User: The target is a bacterial four helix bundle protein.

Target sequence: MHYRNAVIWQKAMALAEAACRCSIQIPAEERFGVRLQITRASVSIPSNIAEGWSREPRKEKSQFLAIAQGSLSELHTQLLLCERLGWISCAELQPTYGLIDEASRMLTTLRRRFRS

Starting nanobody, numbered sequentially along the chain: ELQLVESGGGLVQAGGSLTVSCAASGFTFSDRWMGWSRQAPGKERELVAGITSSGITKYADTVKGRFTISRDNAKNTLYLQMNSLKPEDTAMYYCARVYRKYGTDEWKPNYWGQGTQVTVSG

Here is the predicted structure of the unmutated complex.
């Protein structure tokens, strides 16, 4: 299975790029705090999807997708904090929130399929 | 190019009123938190008023009740109406983009214009 052809992986890569681009707007004094955490979480999502895609047992696939979904929730929380502090505007975050919502729904569906 | 250009400063007598304005360009004004900072001679720069993209306002205690910040997103313009002016309000007034510092209620500017001078004589 080539994970690069999986729609969820492609979506997660687009999300990681969007989140990292938004993070540039975070004040420089915060670059080793919230900005670093955003970058780490955003990369973790497609990385864990690829790991799960490369495993044969369905239980292992589901476990890595669960880790990816956890990182997605972490990223969403961190971006919401950026909005609440005036670091990044709501309008600028809307495309990224859209990608998060799409990836979240896809991960939920895939995890359910692999658990049953 | 990002620009903040202040205008409307001048000399006014104590007790008087003045409105300063700021023309913004080079970014999406309606998306940004904005504010007014001032710097009196020999003193540190002070944020006196701020306004979020949604219109929520904040004021320094020294100007609360006397100053009103507003924005006109259609004209990319920020305003500060200053009433009951005191000699202590004499300062260079700077239009600024602002944000809230993590872990505090403090708002901080991260970009400023060149300023407009307000002088209040007694």
């Amino acid at each position: 299975m080539h994970y690069r052809n999986a729609v969820i992986w492609q979506k997660a890569m687009a999300l990681a790029e969007a989140a990292c681009r938004c993070s540039i707007q975070i004040p420089a004094e915060e670059r080793f705090g919230v900005r670093l955490q955003i970058t780490r979480a955003s990369v973790s999502i497609p990385s864990n999807i690829a790991e799960g895609w490369s495993r044969e047992p369905r239980k292992e696939k589901s476990q890595f997708l669960a880790i990816a979904q956890g990182s997605l929730s972490e990223l969403h929380t961190q971006l919401l904090l950026c909005e609440r502090l005036g670091w990044i505007s709501c309008a600028e975050l809307q495309p990224t929130y859209g990608l998060i919502d799409e990836a979240s729904r896809m991960l939920t569906t895939l995890r359910r399929r692999f658990r049953s | 190019e990002l620009q903040l250009v202040e205008s409307g400063g001048g000399l006014v007598q104590a007790g008087g009123s003045l409105t300063v304005s700021c023309a913004a360009s080079g970014f999406t004004f309606s998306d940004r938190w904005m504010g007014w900072s001032r710097q009196a001679p020999g003193k540190e720069r002070e944020l006196v008023a701020g306004i979020t993209s949604s219109g929520i306002t904040k004021y320094a205690d020294t100007v609360k009740g006397r100053f009103t910040i507003s924005r006109d997103n259609a004209k990319n313009t920020l305003y500060l109406q200053m009433n009951s002016l005191k000699p202590e309000d004499t300062a260079m007034y700077y239009c600024a983009r602002v944000y809230r510092k993590y872990g505090t209620d403090e708002w901080k500017p991260n970009y400023w214009g060149q300023g407009t001078q307000v002088t209040v004589s007694g």

Expert: All structures and outcomes here come from comparing computed predictions of the complex, not from measurements.

User: What does R100L do in the first trial?

Expert: Arg100, in the binder's CDR3 loop, rests against target Leu85, and its backbone forms hydrogen bonds with the Leu85 backbone and with target Trp87. The edit is predicted to be deleterious, so the starting design remains the parent sequence. The variant has no reliable placement on the target. Leucine could make the same backbone bonds, which suggests that the arginine side chain itself contributes.

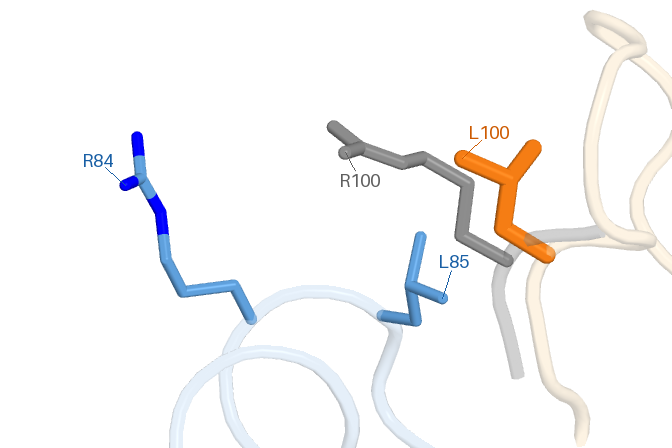
R100L beside target Arg84 and Leu85, with the old side chain in gray, the new one in orange and target residues in blue. Dashes in these pictures mark polar contacts in a single prediction; the text counts only contacts that most of the models share.

User: What about R32Y with R100Q?

Expert: Arg32, in the binder's CDR1, has a hydrogen bond to target Gln25 and a salt bridge to Glu92, while Arg100 holds target Leu85 and Trp87. The pair comes out behind in the prediction, and its binding geometry is uncertain. Both edits remove a positive charge, and either could be responsible.

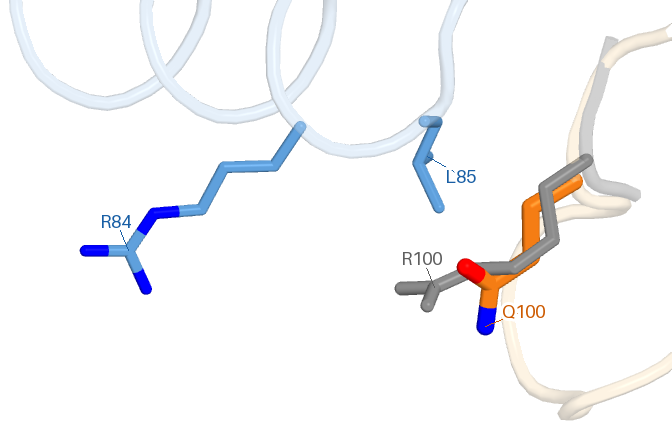
R100Q with target Arg84 and Leu85.

User: How do S30K, I56T and K101R fare together?

Expert: The binder's Ser30 in CDR1 and Ile56 in CDR2 have no consistent target contact, and Lys101 in CDR3 only grazes target Glu29 and Glu30. This combination is predicted to be beneficial, and all three edits enter the parent sequence. None of the new residues makes a steady contact, so the contacts do not explain the gain. Added positive charge might suit this acidic patch, but no edit can be singled out.

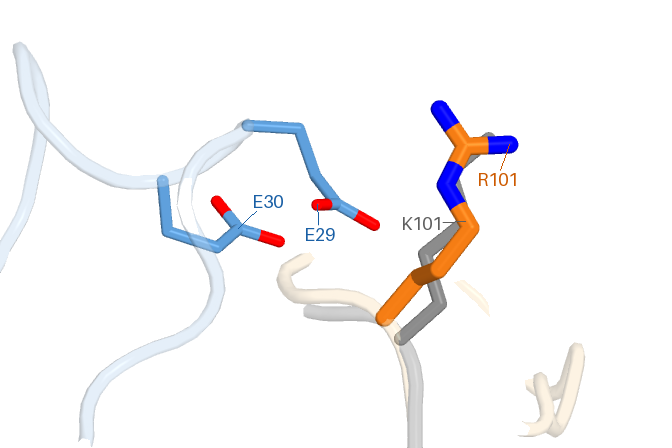
K101R with target Glu29 and Glu30.

User: On that parent sequence, what happens with R32Y, V98G and R101K?

Expert: Binder Arg32 pairs with target Glu92, Val98 in CDR3 brushes target Gly86, and Arg101 has no steady partner. The variant is far inferior by the score, with no dependable docking arrangement. Glycine may loosen CDR3 while tyrosine removes a charge pair, though their effects cannot be separated here.

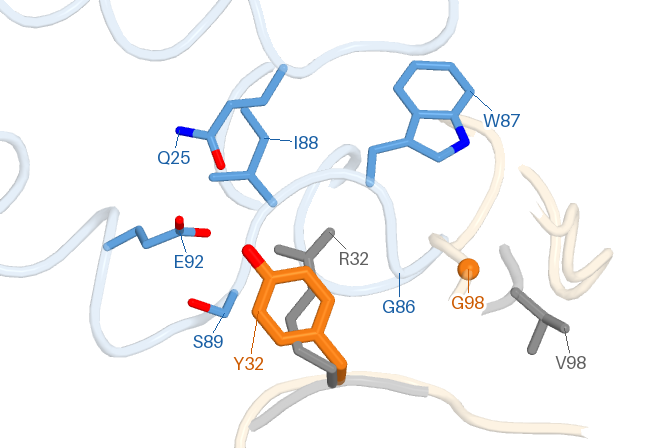
R32Y and V98G, overlaid on the parent's pose, with target Gln25, Gly86, Trp87, Ser89 and Glu92.

User: And Y99I alone?

Expert: Tyr99 in CDR3 lies against target Pro27 and Trp87 and forms a hydrogen bond with Glu29. Isoleucine is predicted to impair binding severely. The prediction cannot settle where this variant sits. A shorter, branched side chain probably cannot cover the proline and tryptophan as a flat ring does, and it also lacks the hydroxyl.

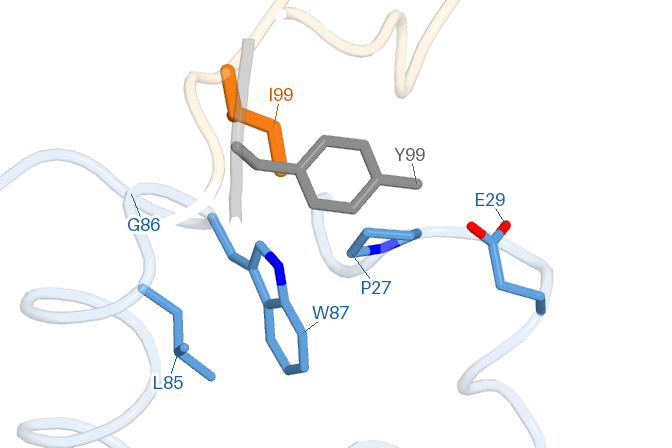
Y99I among target Pro27, Glu29, Leu85, Gly86 and Trp87.

User: What if R32V is combined with Y102A?

Expert: Arg32 supplies the salt bridge to target Glu92, and Tyr102 in CDR3 covers target Leu81, Leu85 and Trp87. These edits are expected to hurt a great deal, and no trustworthy pose emerges. Alanine would leave much of that hydrophobic patch uncovered, a plausible cost, although the valine may share the blame.

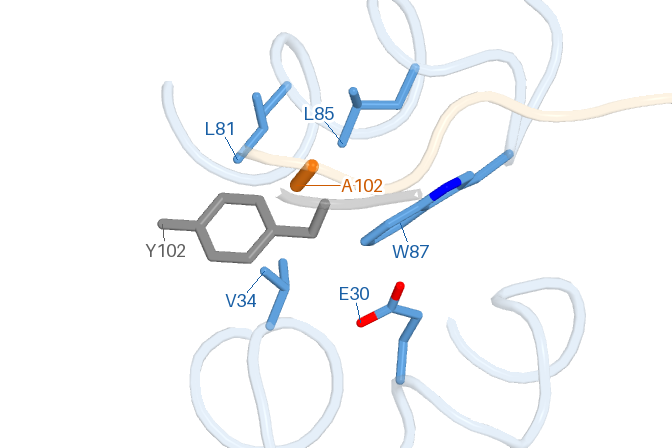
Y102A, superimposed on the parent's pose, with target Glu30, Val34, Leu81, Leu85 and Trp87.

User: What comes of D31E plus R100S?

Expert: Asp31 in CDR1 sits against target Ser89, and Arg100 engages target Leu85 and Trp87. The variant comes out far behind in the prediction, with its contacts unresolved. Serine offers little surface to lay against Leu85, and glutamate keeps the charge of aspartate but may be too long.

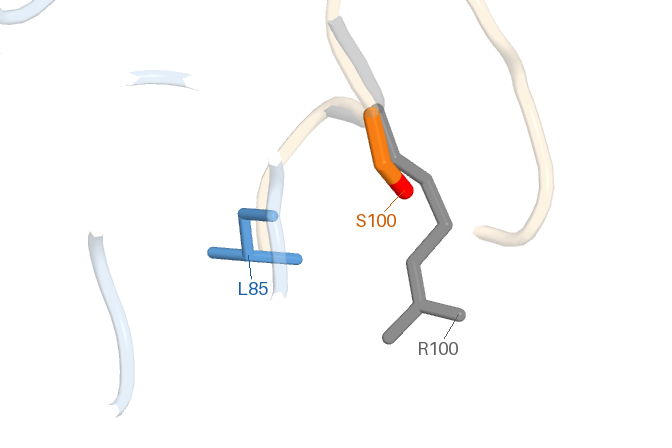
R100S next to target Leu85.

User: How about D31V with Y99Q?

Expert: Asp31 touches target Ser89, while Tyr99 meets target Pro27, Trp87 and Glu29. Together the edits are predicted to be strongly deleterious. The binder's position becomes unclear. Glutamine can still form hydrogen bonds but has no ring, which fits a need for aromatic packing, though the edit at 31 clouds that reading.

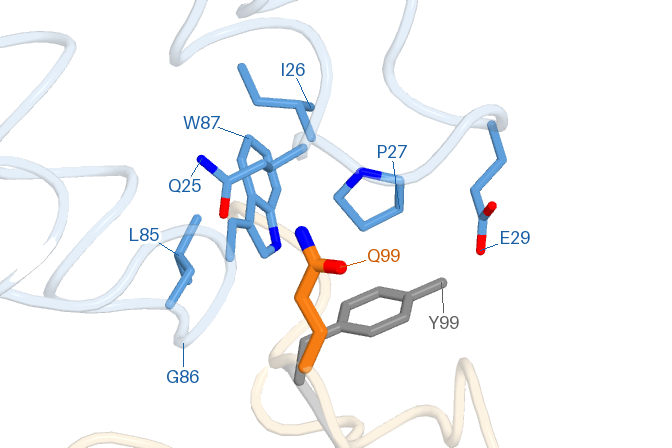
Y99Q, laid onto the parent's pose, with target residues including Pro27, Glu29 and Trp87.

User: What does R100L do on the current parent sequence?

Expert: Arg100 still lies along target Leu85 and makes its backbone bonds to Leu85 and Trp87. Here leucine is far inferior by the score, again without a credible placement. The same single edit has now lost in two backgrounds, so hydrophobicity alone seems insufficient. Arginine's length or charge may help keep this stretch of backbone aligned with the target.

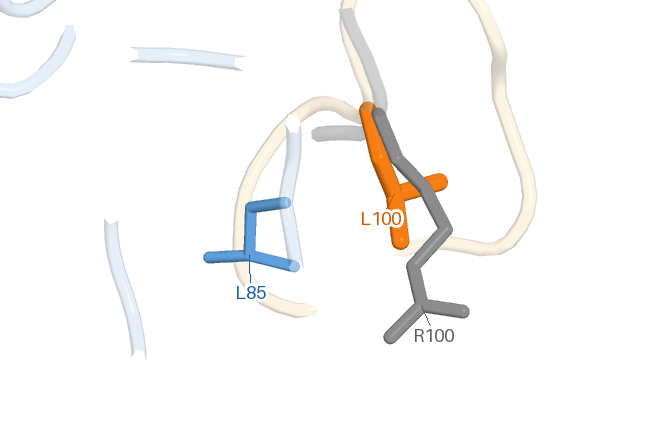
R100L alongside target Leu85.

User: Suppose D31E, Y99A and Y102A are made together?

Expert: Asp31 contacts target Ser89, and the two binder tyrosines between them cover target Pro27, Leu81, Leu85 and Trp87. The set is predicted to impair binding greatly, and it yields no well-defined complex. Removing both rings probably strips away much of the hydrophobic contact around Trp87, with an unknown contribution from D31E.

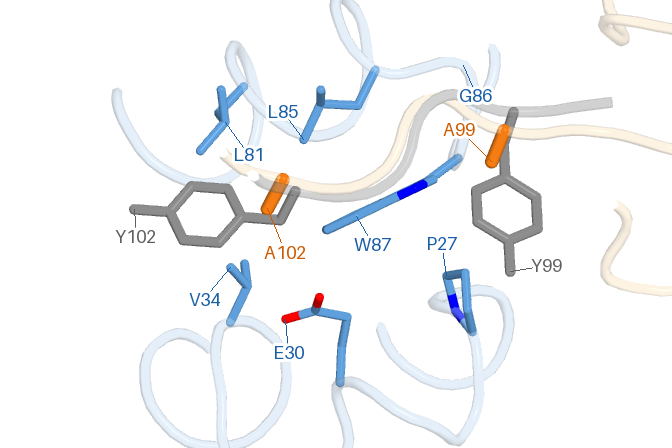
Y99A and Y102A with target residues including Pro27, Leu81, Leu85 and Trp87.

User: What is the outcome for V98S, Y102H and K108Y?

Expert: All three lie in CDR3. Val98 lightly touches target Gly86, Tyr102 covers target Leu81, Leu85 and Trp87, and Lys108 forms a salt bridge with target Glu29. This trial comes out far behind in the prediction, and its pose cannot be trusted. Losing the salt bridge and putting a more polar ring on a hydrophobic patch are both possible causes.

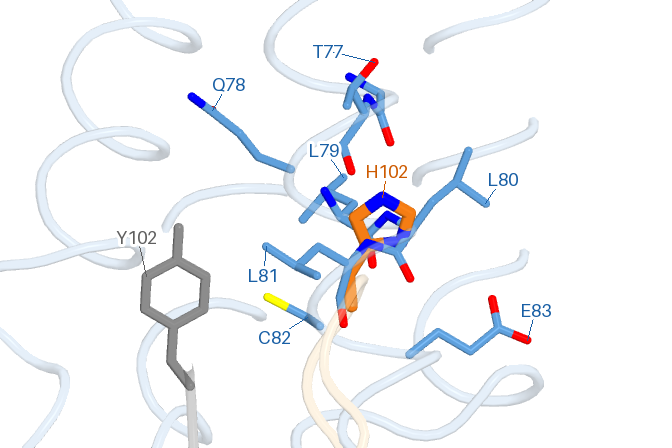
Y102H, overlaid on the parent's pose, with target residues His76 through Glu83.

User: And D31Y, S53T and R100L?

Expert: Asp31 meets target Ser89, Ser53 in CDR2 has no regular partner, and Arg100 holds target Leu85 and Trp87. The combination is expected to hurt badly, and no new contacts can be assigned. R100L alone already causes a large loss on this parent sequence, so the trial says little about the other two edits.

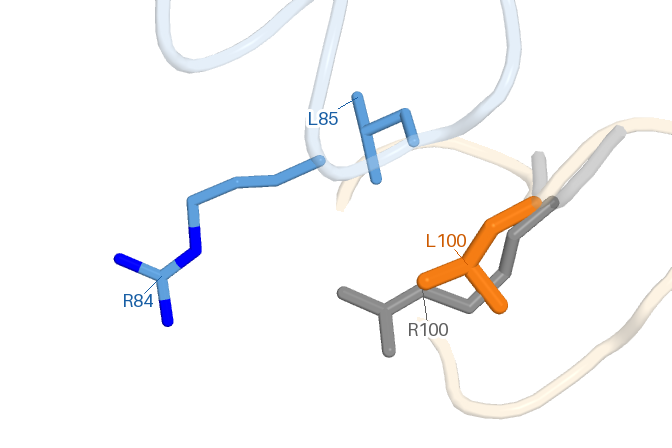
R100L near target Arg84 and Leu85.

User: What does D31S do by itself?

Expert: The only steady target partner of binder Asp31 is Ser89. Serine is predicted to be strongly deleterious, leaving the binder without a reliable pose. That modest contact does not explain so large a loss. The carboxylate may help shape CDR1 or balance nearby positive charges.

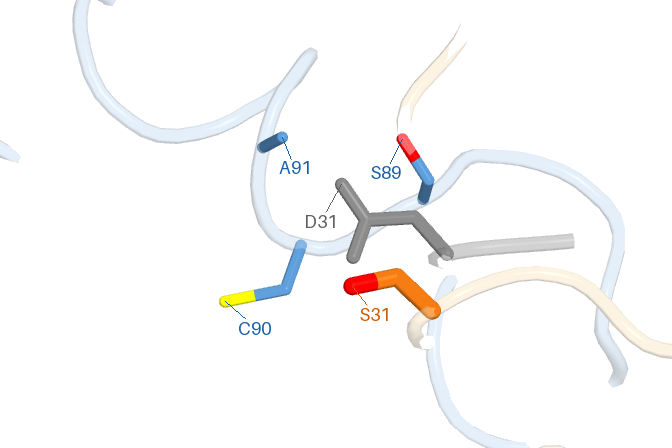
D31S with target Ser89, Cys90 and Ala91.

User: How do R32L and Y99L fare as a pair?

Expert: Arg32 pairs with target Glu92, and Tyr99 contacts target Pro27, Trp87 and Glu29. The variant is far inferior by the score, with its docking unresolved. Since isoleucine at 99 causes a large loss alone, the missing ring could account for this one too, but the effect of R32L is not isolated.

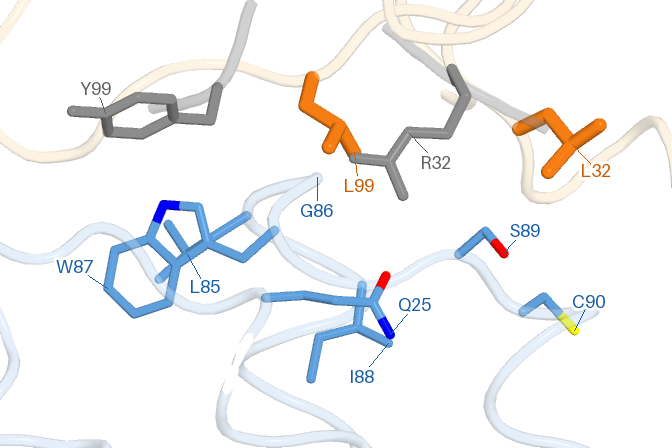
Y99L and R32L with target Gln25 and the stretch from Leu85 to Cys90.

User: What about R32Y on its own?

Expert: This replaces only the binder arginine that bridges to target Glu92. It comes out behind in the prediction, and no convincing pose is found. The cause could be the lost charge pair or a bulky ring that fits poorly here, and this trial cannot tell them apart.

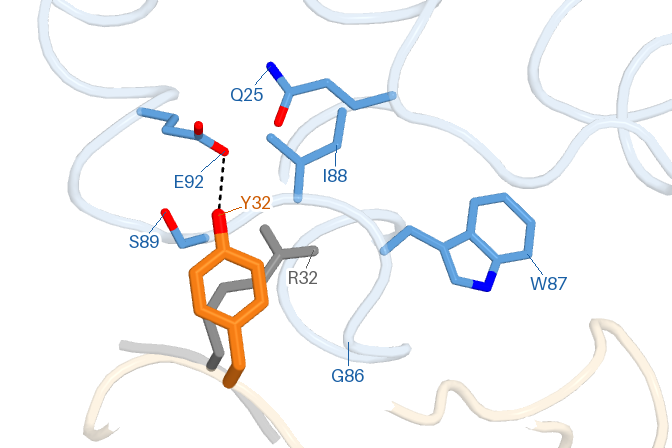
R32Y with target residues including Gln25, Trp87, Ser89 and Glu92.

User: What happens with Y102L?

Expert: Binder Tyr102 lies over target Leu81, Leu85 and Trp87. Leucine is predicted to improve binding, and it joins the parent sequence. It keeps the contacts with Leu85 and Trp87 while giving up Leu81. The patch apparently needs neither a ring nor a hydroxyl here, and a compact hydrophobic side chain may settle onto it more easily.

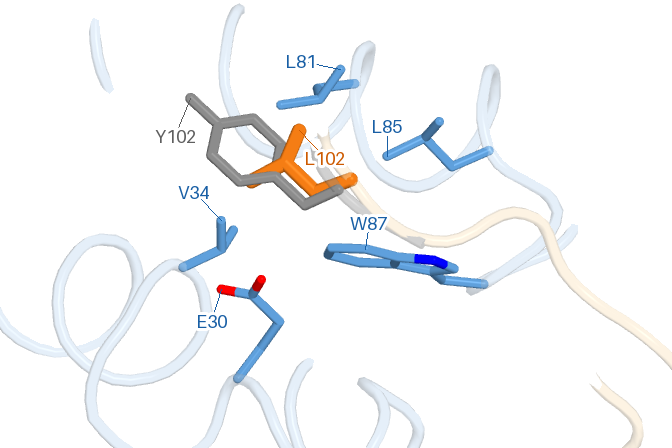
Y102L with target Glu30, Val34, Leu81, Leu85 and Trp87.

User: And R32L together with S53P?

Expert: In this parent sequence, Arg32 has a hydrogen bond to target Gln25 as well as the salt bridge to Glu92, and Ser53 has no steady contact. The pair is expected to help, and both edits are kept. Leu32 only skims target Ser89, and Pro53 has no consistent partner. Elsewhere, however, binder Phe27 now rests against target Glu92, and binder Arg97 takes over the salt bridge. The smaller leucine may allow this rearrangement, or proline may stiffen CDR2, but neither edit can be credited alone.

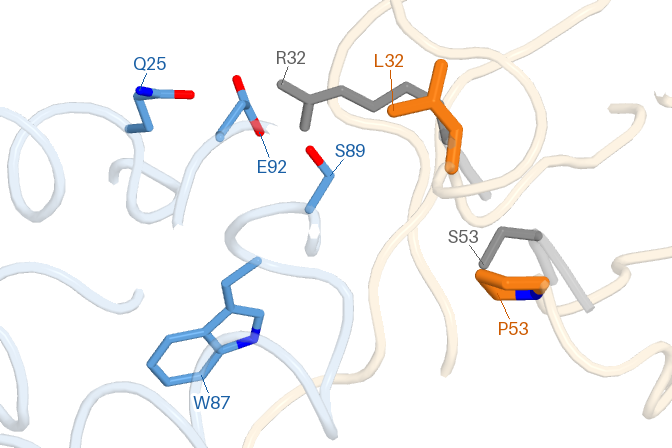
R32L and S53P with target Gln25, Trp87, Ser89 and Glu92.

User: Which design is best overall?

Expert: The design carrying S30K, R32L, S53P, I56T, K101R and Y102L is best, and it is far superior to the start by the score. Its interface is predicted with moderate confidence.

Final sequence: ELQLVESGGGLVQAGGSLTVSCAASGFTFKDLWMGWSRQAPGKERELVAGITPSGTTKYADTVKGRFTISRDNAKNTLYLQMNSLKPEDTAMYYCARVYRRLGTDEWKPNYWGQGTQVTVSG

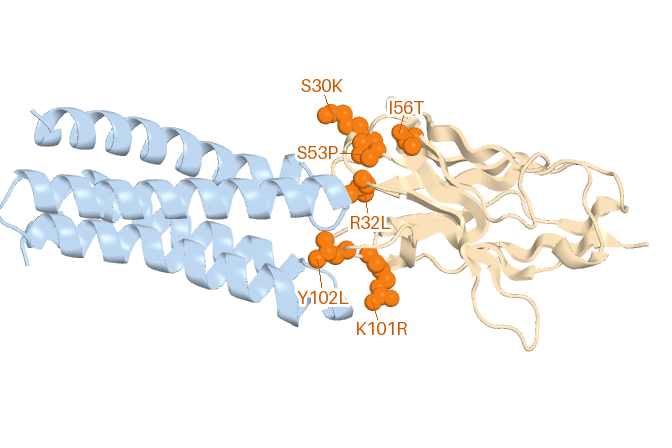
The whole final complex, with the target in pale blue, the binder in pale orange and side chains that differ from the start as orange spheres.

User: What does this target want from a binder?

Expert: The predictions favor a CDR3 that covers the hydrophobic surface formed by target Pro27, Leu85 and Trp87. That means tyrosine at binder position 99, probably for its ring, arginine at 100 with its backbone bonded to Leu85 and Trp87, and a hydrophobic side chain at 102, where leucine is preferred to tyrosine. Binder Trp33 adds packing against target Leu85 and Gly86.

Around that core, the favored design sets positive side chains against the target's glutamates: binder Lys108 with Glu29, Arg97 with Glu92 and, in the final complex, Arg101 with Glu29 and Glu30. None of these pairs is tested in isolation. In CDR1, the predictions favor keeping Asp31, which ends up hydrogen bonded to the backbone of target Ala91, while binder Phe27 and Thr28 lie against target Glu92 and Ala91 respectively. Position 32 can do without its charge, at least as leucine alongside Pro53 and Leu102.

The clearest things to avoid, by the predictions, are isoleucine at 99, leucine at 100, serine at 31 and tyrosine at 32. Other replacements at 31, 99 and 100, and alanine or histidine at 102, also fall behind, but they appear only in combination, so the case against each is weaker.